# Mutating a minibinder against a DUF2922 family protein

The target is a DUF2922 family protein.

Target sequence: MEKKTLQMVFTTQGGSTMTISVNDPKSNLTDNEVKSAMEELITLGVFTSSTGDPIAKKSAQIITQTTQELSLA

Starting binder, the first template: SEEEIKEIAERLKKAFETLTSEGFNLIIKSIEAKGDSVIVRFKNGTSKTFSKPNDKRSIEILSSLAKKYEKLLKILSKLSEKSEEEEEEEEE

Modelled complex:
Amino acid sequence: MEKKTLQMVFTTQGGSTMTISVNDPKSNLTDNEVKSAMEELITLGVFTSSTGDPIAKKSAQIITQTTQELSLA
Amino acid sequence: SEEEIKEIAERLKKAFETLTSEGFNLIIKSIEAKGDSVIVRFKNGTSKTFSKPNDKRSIEILSSLAKKYEKLLKILSKLSEKSEEEEEEEEE
């Protein structure tokens, strides 16, 4: 079973980072779409962390996880 | 009025539940209206409080928050496979 997660990493006001994750991102997602979404999320102002609100984009990646169930019989 | 605040808090709660149930795996845990503040709690244990910074009524703050969370849903839907339909219409 394959699972994908988009991770969007931001720099916070306090100089640390925070990550917002989206499960099952579109397979045809472009770099520009992610950049635009991250900028909108910063402007939206509804997220925070222990080191403050997100103020800048830092990185983004898609993590693919594959799970294989094993037979124990 | 307090009834209007309660209605908007319910809209926010529904939007949050929709975002969570659609498998977006949002970092938002809960939204609570408490006195003249709205508290958004995140899964990482932090929270953000939105309160009246001026003479504006709590209804205006809550309405703004409702719009922000509805926009959030739209942003995340653009990124996710669960975003199943909406062609956004662009105004000129």

All structures and binding outcomes described here come from computational prediction, not from measurement.

## Phe50Met

Phe50Met is predicted to be tolerated, ranking level with the template. In the binder's third strand, Phe50 only grazes the target's Gly45 and Val46, and methionine makes no lasting contact. The ring appears to contribute little to the interface. The template stays as it is.

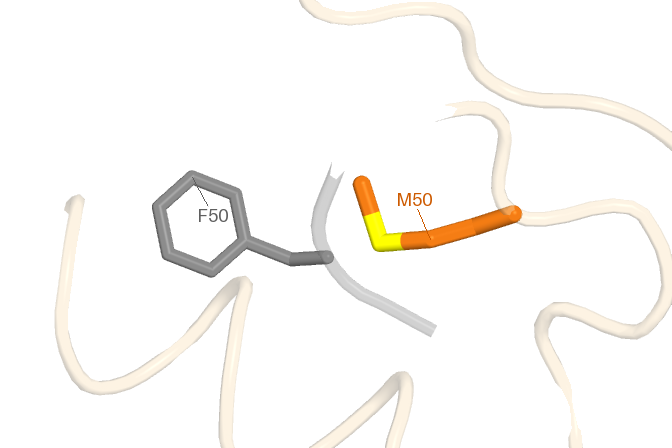
Phe50Met, with the old binder laid onto the new pose and no target residue near enough to draw; close-ups show old side chains in gray, new ones in orange and target residues in blue. In every panel, a dashed line is a polar contact in that particular model; only those that persist from model to model count as bonds in the text.

## Phe50Tyr, Lys68Phe and Leu72Trp

The mutant combining Phe50Tyr, Lys68Phe and Leu72Trp ranks lower and is dropped. On the template's second helix, Lys68 rests against target Leu44 and Val46, and Leu72 against target Leu44 and Phe47. Aromatic rings might seem suited to this hydrophobic patch, but they need room. Crowding is plausible, although the mutant cannot be placed reliably enough to show it.

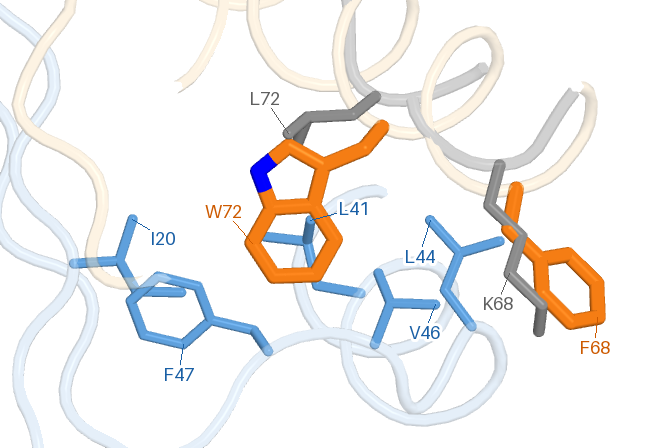
Leu72Trp and Lys68Phe beside target Ile20, Leu41, Leu44, Val46 and Phe47.

## Ile27Tyr, Phe42Tyr and Ile75His

Together, Ile27Tyr, Phe42Tyr and Ile75His are predicted to be damaging, so the template stands. Its loop residue Ile27 touches target Phe47, its strand residue Phe42 touches target Thr48, and Ile75 on its second helix lies against the target's helical Ala37, Glu40 and Leu41. Each replacement brings a polar group to a packing contact, which may be costly. With the mutant's binding mode uncertain, no one mutation can be blamed.

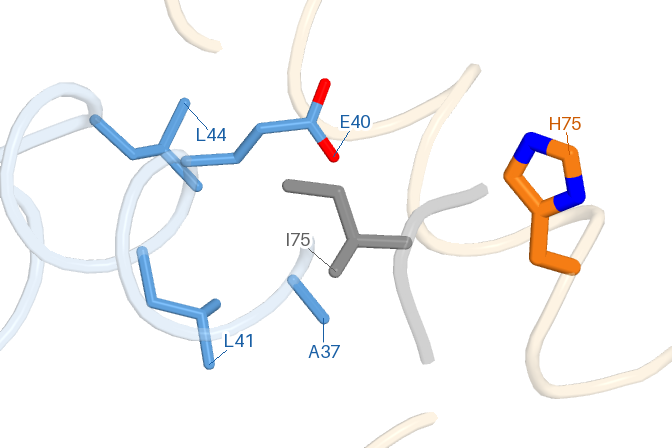
Ile75His laid onto the template's pose, with target Ala37, Glu40, Leu41 and Leu44.

## Ile28Phe

Ile28Phe leaves the ranking essentially unchanged and is not kept. Neither side chain at this binder loop position engages the target consistently, so the larger hydrophobic surface apparently goes unused.

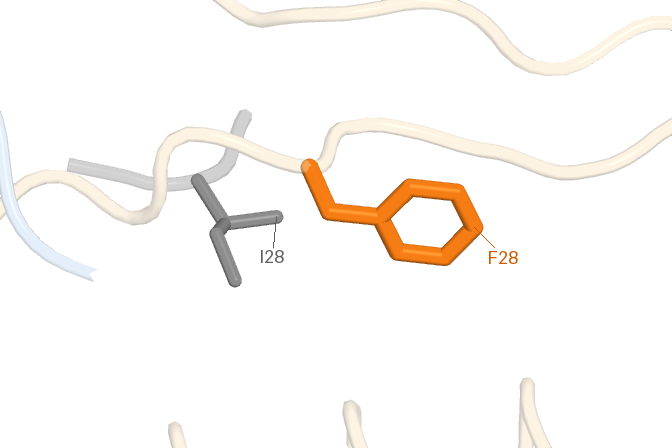
Ile28Phe, with the old binder laid onto the new pose and no target residue close enough to show.

## Leu79Glu and Glu81Ala

With Leu79Glu and Glu81Ala, the modelled interaction gets weaker, and both are discarded. Leu79, at the end of the binder's second helix, sits in a hydrophobic pocket of target Leu6, Met8, Val22, Leu29 and Ala37, while its backbone hydrogen-bonds to that of target Lys26. In the following loop, binder Glu81 lies against target Asp24 and Lys26 and shares a backbone hydrogen bond with Asp24.

The mutant has no dependable pose. Burying a carboxylate among nonpolar residues is a likely penalty, though trimming Glu81 could also matter.

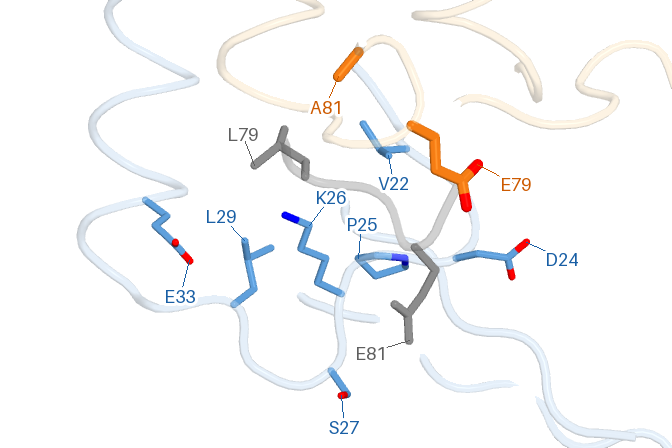
Leu79Glu and Glu81Ala laid onto the template's pose, near target residues including Val22, Asp24, Lys26 and Leu29.

## Ser47Asp and Leu79Lys

Ser47Asp with Leu79Lys is predicted to destabilize the complex severely, and the template is retained. Ser47, in the binder's third strand, hardly reaches target Thr48, so suspicion falls on position 79. The mutant's placement is again unresolved, but losses with both glutamate and lysine suggest that the pocket disfavors charge of either sign.

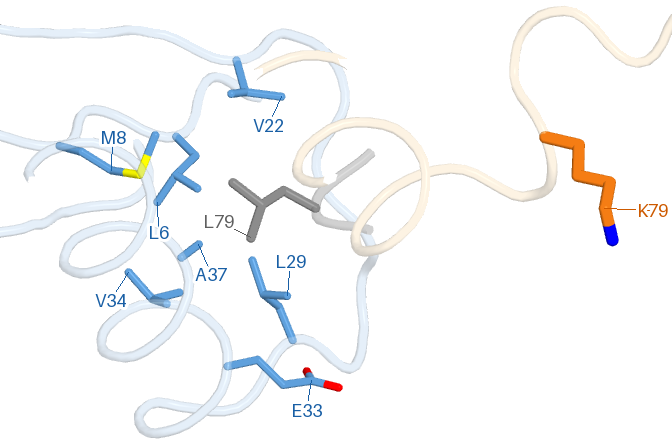
Leu79Lys laid onto the template's pose, among target residues including Leu6, Met8, Val22, Leu29 and Ala37.

## Leu72Ala

The Leu72Ala mutant ranks far higher and becomes the template. Leucine touches target Leu44 and Phe47, whereas alanine touches only Phe47. Elsewhere, binder Leu76 now meets Phe47 too, and binder Asn25 forms a backbone-to-backbone hydrogen bond with target Thr48, while binder Lys68 loses contact with target Val46.

The smaller side chain probably lets the helix and the nearby loop settle more snugly around Phe47. That would also fit the lower rank of the mutant carrying Trp72. A residue can make contacts of its own and still obstruct better ones.

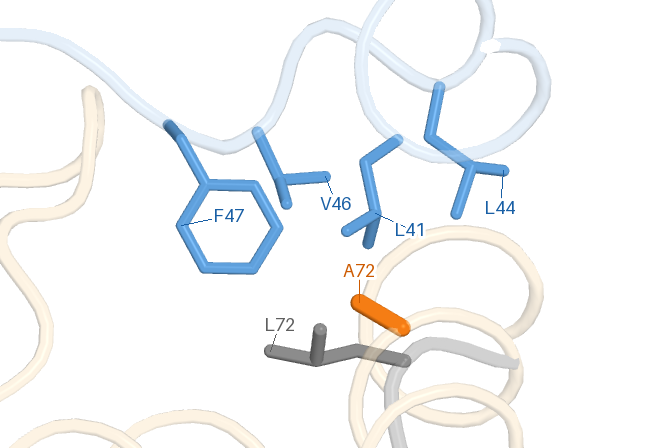
Leu72Ala facing target Leu41, Leu44, Val46 and Phe47.

## Ile75Phe and Glu81Asp

Pairing Ile75Phe with Glu81Asp makes the modelled interaction much weaker, and neither is adopted. Binder Ile75 now contacts target Ala37, Glu40, Leu41 and Leu44. Phenylalanine keeps only Glu40 and Leu44, and binder Leu76 also loses Leu41, as though the ring props the helices apart.

The shorter Asp81 preserves the backbone bond to target Asp24 but gives up glutamate's packing against target Lys26 and its hydrogen bond to the backbone of target Ser27. Either mutation could account for the drop.

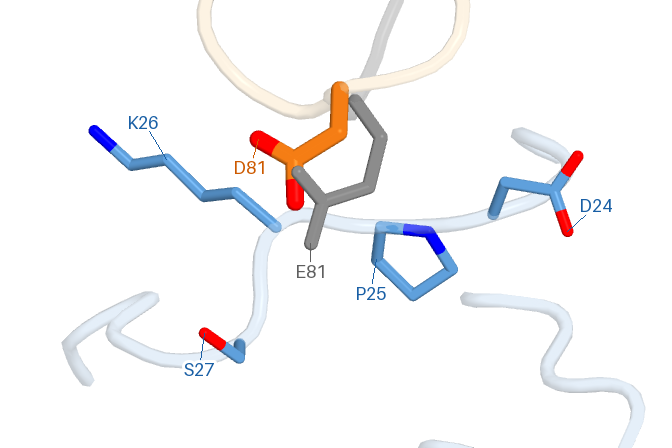
Glu81Asp alongside target Asp24, Pro25, Lys26 and Ser27.

## Thr46Ser and Lys78Glu

Thr46Ser and Lys78Glu are predicted to be neutral together, leaving the template in place. Binder position 46, in the third strand, has no persistent target contact before or after. Position 78, on the second helix, hydrogen-bonds to target Lys26 through its own backbone, which likely explains why the bond survives a charge reversal.

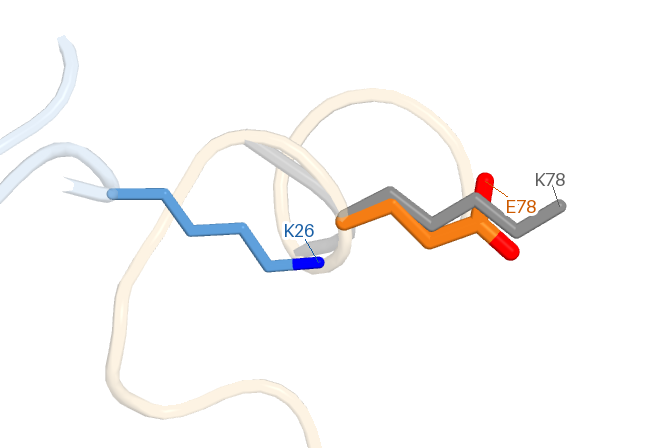
Lys78Glu next to target Lys26.

## Asn25His, Leu79Val and Glu85Asn

A mutant carrying Asn25His, Leu79Val and Glu85Asn ranks about the same and is not carried forward. In the binder's loop, His25 keeps the backbone bond to target Thr48 but no longer packs against it. Val79 still reaches target Leu6, Val22 and Leu29, though not Met8 or Ala37, and binder position 85 remains without a stable contact.

Binder Leu76, Lys78 and Ser80 also lose their respective links to target Phe47, Lys26 and Asn23. The contacts do not explain why these losses cost so little, but the pocket seems to accept a smaller hydrophobic residue more readily than a charged one.

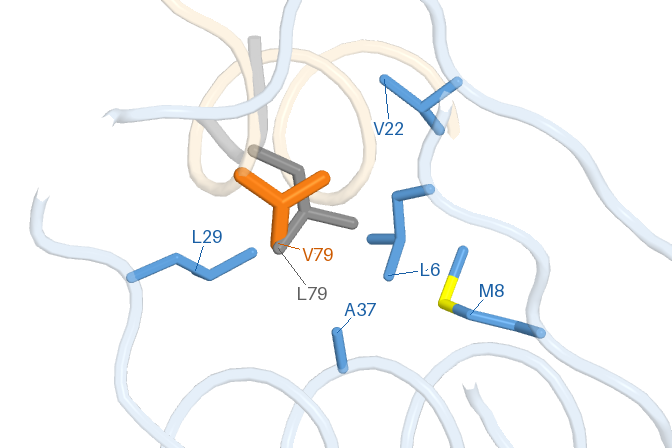
Leu79Val among target Leu6, Met8, Val22, Leu29 and Ala37.

## Ile75Tyr and Glu81Trp

Ile75Tyr plus Glu81Trp is predicted to be highly damaging and is set aside. Binder Tyr75 gains a hydrogen bond to target Glu40 but, like phenylalanine, loses Ala37 and Leu41. Trp81 still leans on target Lys26, yet lacks the hydrogen bonds to target Asp24 and Ser27. The new polar contact apparently cannot repay the combined losses.

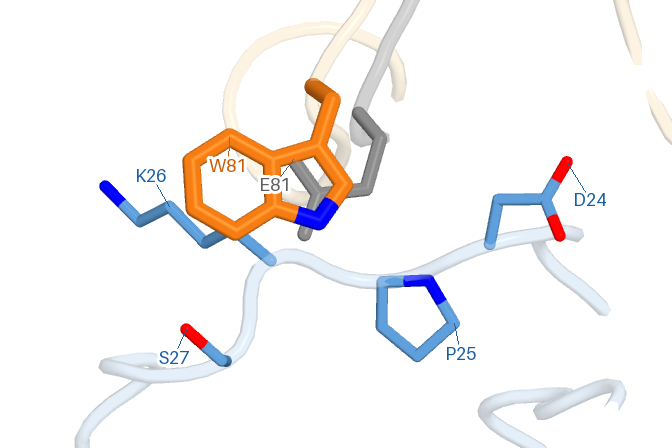
Glu81Trp with target Asp24, Pro25, Lys26 and Ser27.

## Lys13Ile and Ile27Lys

Lys13Ile and Ile27Lys are predicted to stabilize the complex, and both join Ala72 in the template. Before the change, binder Ile27 touches target Val46 and Thr48 and pairs its backbone with that of Val46. Lys27 keeps this pairing, lies along target Gly45 and Thr48, hydrogen-bonds to the Gly45 backbone and forms a salt bridge with target Asp53.

Lysine suits such a site because its hydrocarbon stem can pack while its charged tip reaches polar partners. It is the likelier contributor, since position 13 in the binder's first helix has no regular target contact, but neither mutation is tested alone.

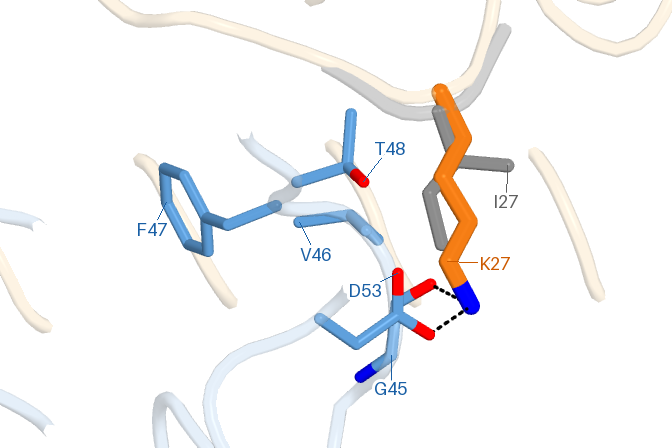
Ile27Lys with target Gly45, Val46, Phe47, Thr48 and Asp53.

## Lys68Arg and Lys78Asn

The modelled interaction holds steady with Lys68Arg and Lys78Asn, so the template is unchanged. Arg68 retains lysine's packing against target Leu44 and adds a hydrogen bond to its backbone, while binder Lys27 gains packing against target Asp53. Asn78 maintains the backbone bond to target Lys26. Extra contacts do not necessarily raise a design's rank.

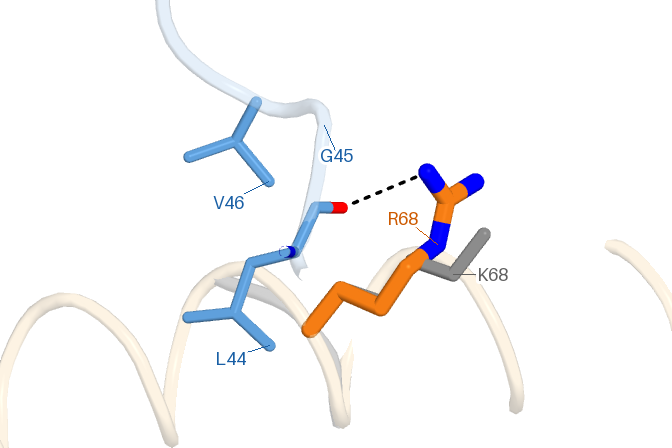
Lys68Arg near target Leu44, Gly45 and Val46.

## Ser80Ala

Ser80Ala ranks on a par with the template and is left out. Serine in this binder loop hydrogen-bonds to the backbone of target Asn23, whereas alanine only brushes the target stretch from Val22 to Lys26. The bond seems dispensable, perhaps because water can replace it.

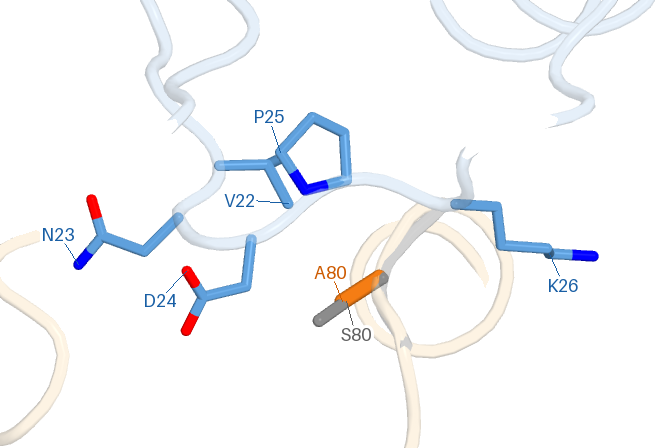
Ser80Ala beside target residues Val22 through Lys26.

## Lys27Phe, Tyr69Trp and Glu81Asp

Combining Lys27Phe, Tyr69Trp and Glu81Asp gives a mutant that ranks far lower and is rejected. Phe27 lies against target Thr48, Ser49 and Ser50, without lysine's salt bridge to Asp53 or hydrogen bonds to Gly45 and Val46. Nearby, binder Asn25 loses its hold on target Thr48.

On the second helix, Trp69 touches target Val46 as tyrosine does, while binder Asp81 again lacks the bond to target Ser27. Disruption of the loop around position 27 is a plausible cause, but the other mutations may share the blame.

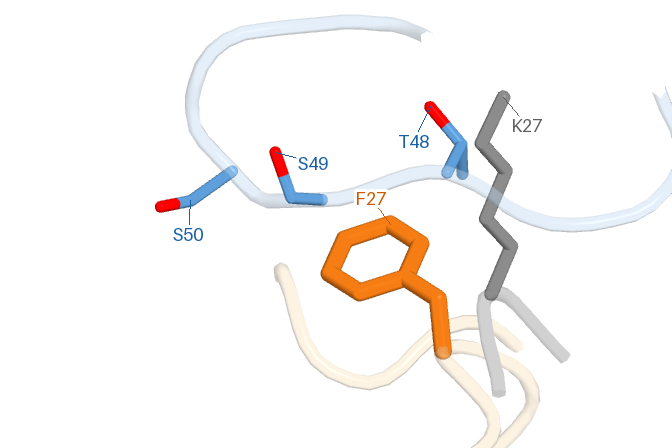
Lys27Phe with target Thr48, Ser49 and Ser50, the old binder laid onto the new pose.

## Lys71Arg

Lys71Arg is predicted to be tolerated without benefit, and the template keeps its lysine. From the binder's second helix, either residue forms a salt bridge with target Glu40 and rests on target Leu44. Both offer a long stem and a positive tip, which probably makes them interchangeable here.

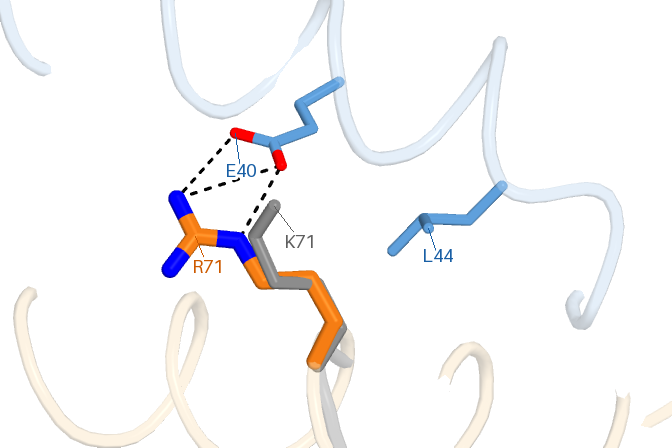
Lys71Arg opposite target Glu40 and Leu44.

## Glu4Ser, Lys68Arg and Lys71Arg

As a set, Glu4Ser, Lys68Arg and Lys71Arg are predicted to be advantageous, and all enter the template. Arg68 again adds a hydrogen bond to the backbone of target Leu44, Arg71 preserves the salt bridge to target Glu40, and binder Lys27 gains packing against target Asp53. Position 4, near the binder's N-terminus, has no sustained target contact with either residue.

The contacts leave this gain unexplained, since the same ones appear in earlier mutants of unchanged rank. The arginines may help jointly, or Ser4 may act indirectly.

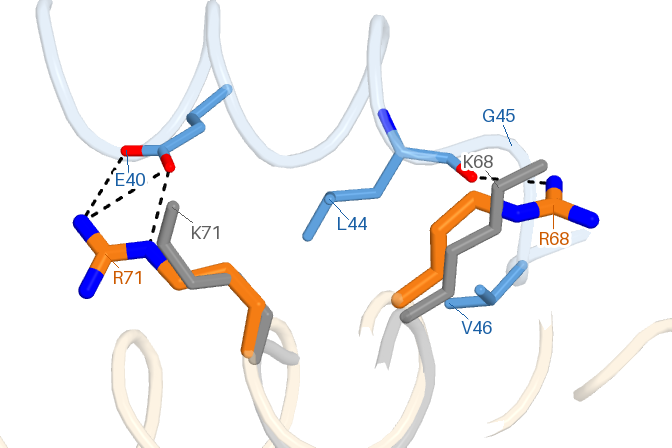
Lys68Arg and Lys71Arg with target Glu40, Leu44, Gly45 and Val46.

## Lys78Gln

Lys78Gln makes no appreciable difference to the ranking and is not adopted. Like glutamate and asparagine at this binder position, glutamine keeps the hydrogen bond to target Lys26, as expected for a contact made by the binder's backbone.

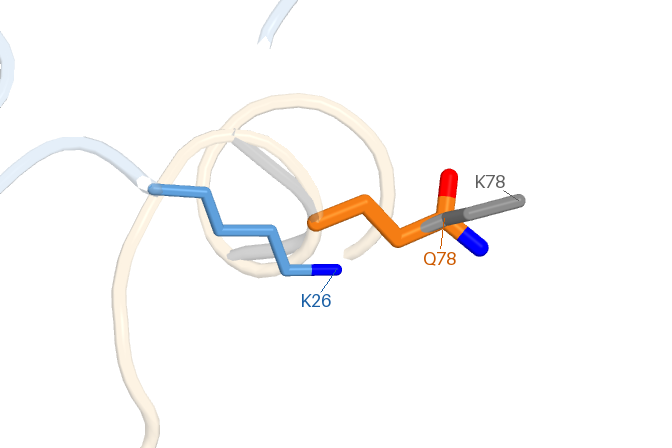
Lys78Gln beside target Lys26.

## The final design

The best design carries Glu4Ser, Lys13Ile, Ile27Lys, Lys68Arg, Lys71Arg and Leu72Ala. It ranks far higher than the starting binder, and its interface is predicted with confidence.

Final sequence: SEESIKEIAERLIKAFETLTSEGFNLKIKSIEAKGDSVIVRFKNGTSKTFSKPNDKRSIEILSSLAKRYERALKILSKLSEKSEEEEEEEEE

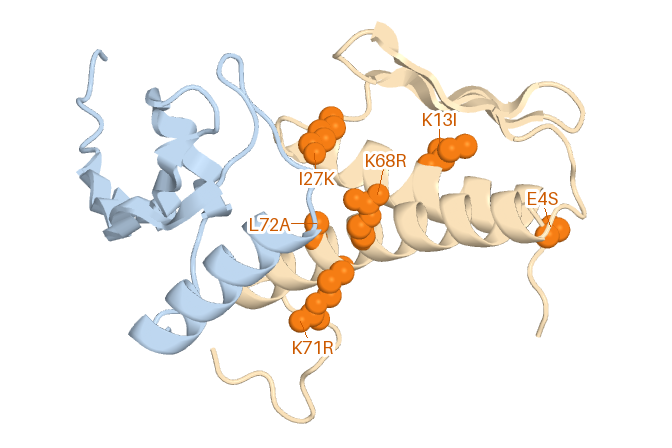
The whole final complex, with the target in pale blue, the binder in pale orange and side chains that differ from the start as orange spheres.

## What this target wants from a binder

The predictions favor a closely fitting hydrophobic face on the binder's second helix. The clearest preference is for a small residue at position 72, where alanine meets target Phe47 and appears to let binder Leu76 reach it too. Binder Phe24 and Leu26 also touch that ring in the final design. Position 75 does best with isoleucine against target Ala37 and Leu41, and position 79 with an aliphatic residue, leucine or valine, in the pocket around target Leu6, Val22 and Leu29.

Around this core, the predictions favor long charged side chains and backbone pairing. Binder Lys27 reaches target Asp53, lysine or arginine at 71 meets target Glu40, and Arg68 bonds to the backbone of target Leu44. The binder's backbone at 25 and 27 pairs with target Thr48 and Val46, while Glu81 holds the target loop from Asp24 to Ser27. The side chains at binder positions 28, 78 and 80 seem to matter little.

The changes to avoid, as modelled, are bulk at 72, rings at 27 or 75, charge at 79 and replacement of Glu81. Except at position 72, these warnings rest on mutants with several mutations, so they reflect recurring patterns rather than isolated effects.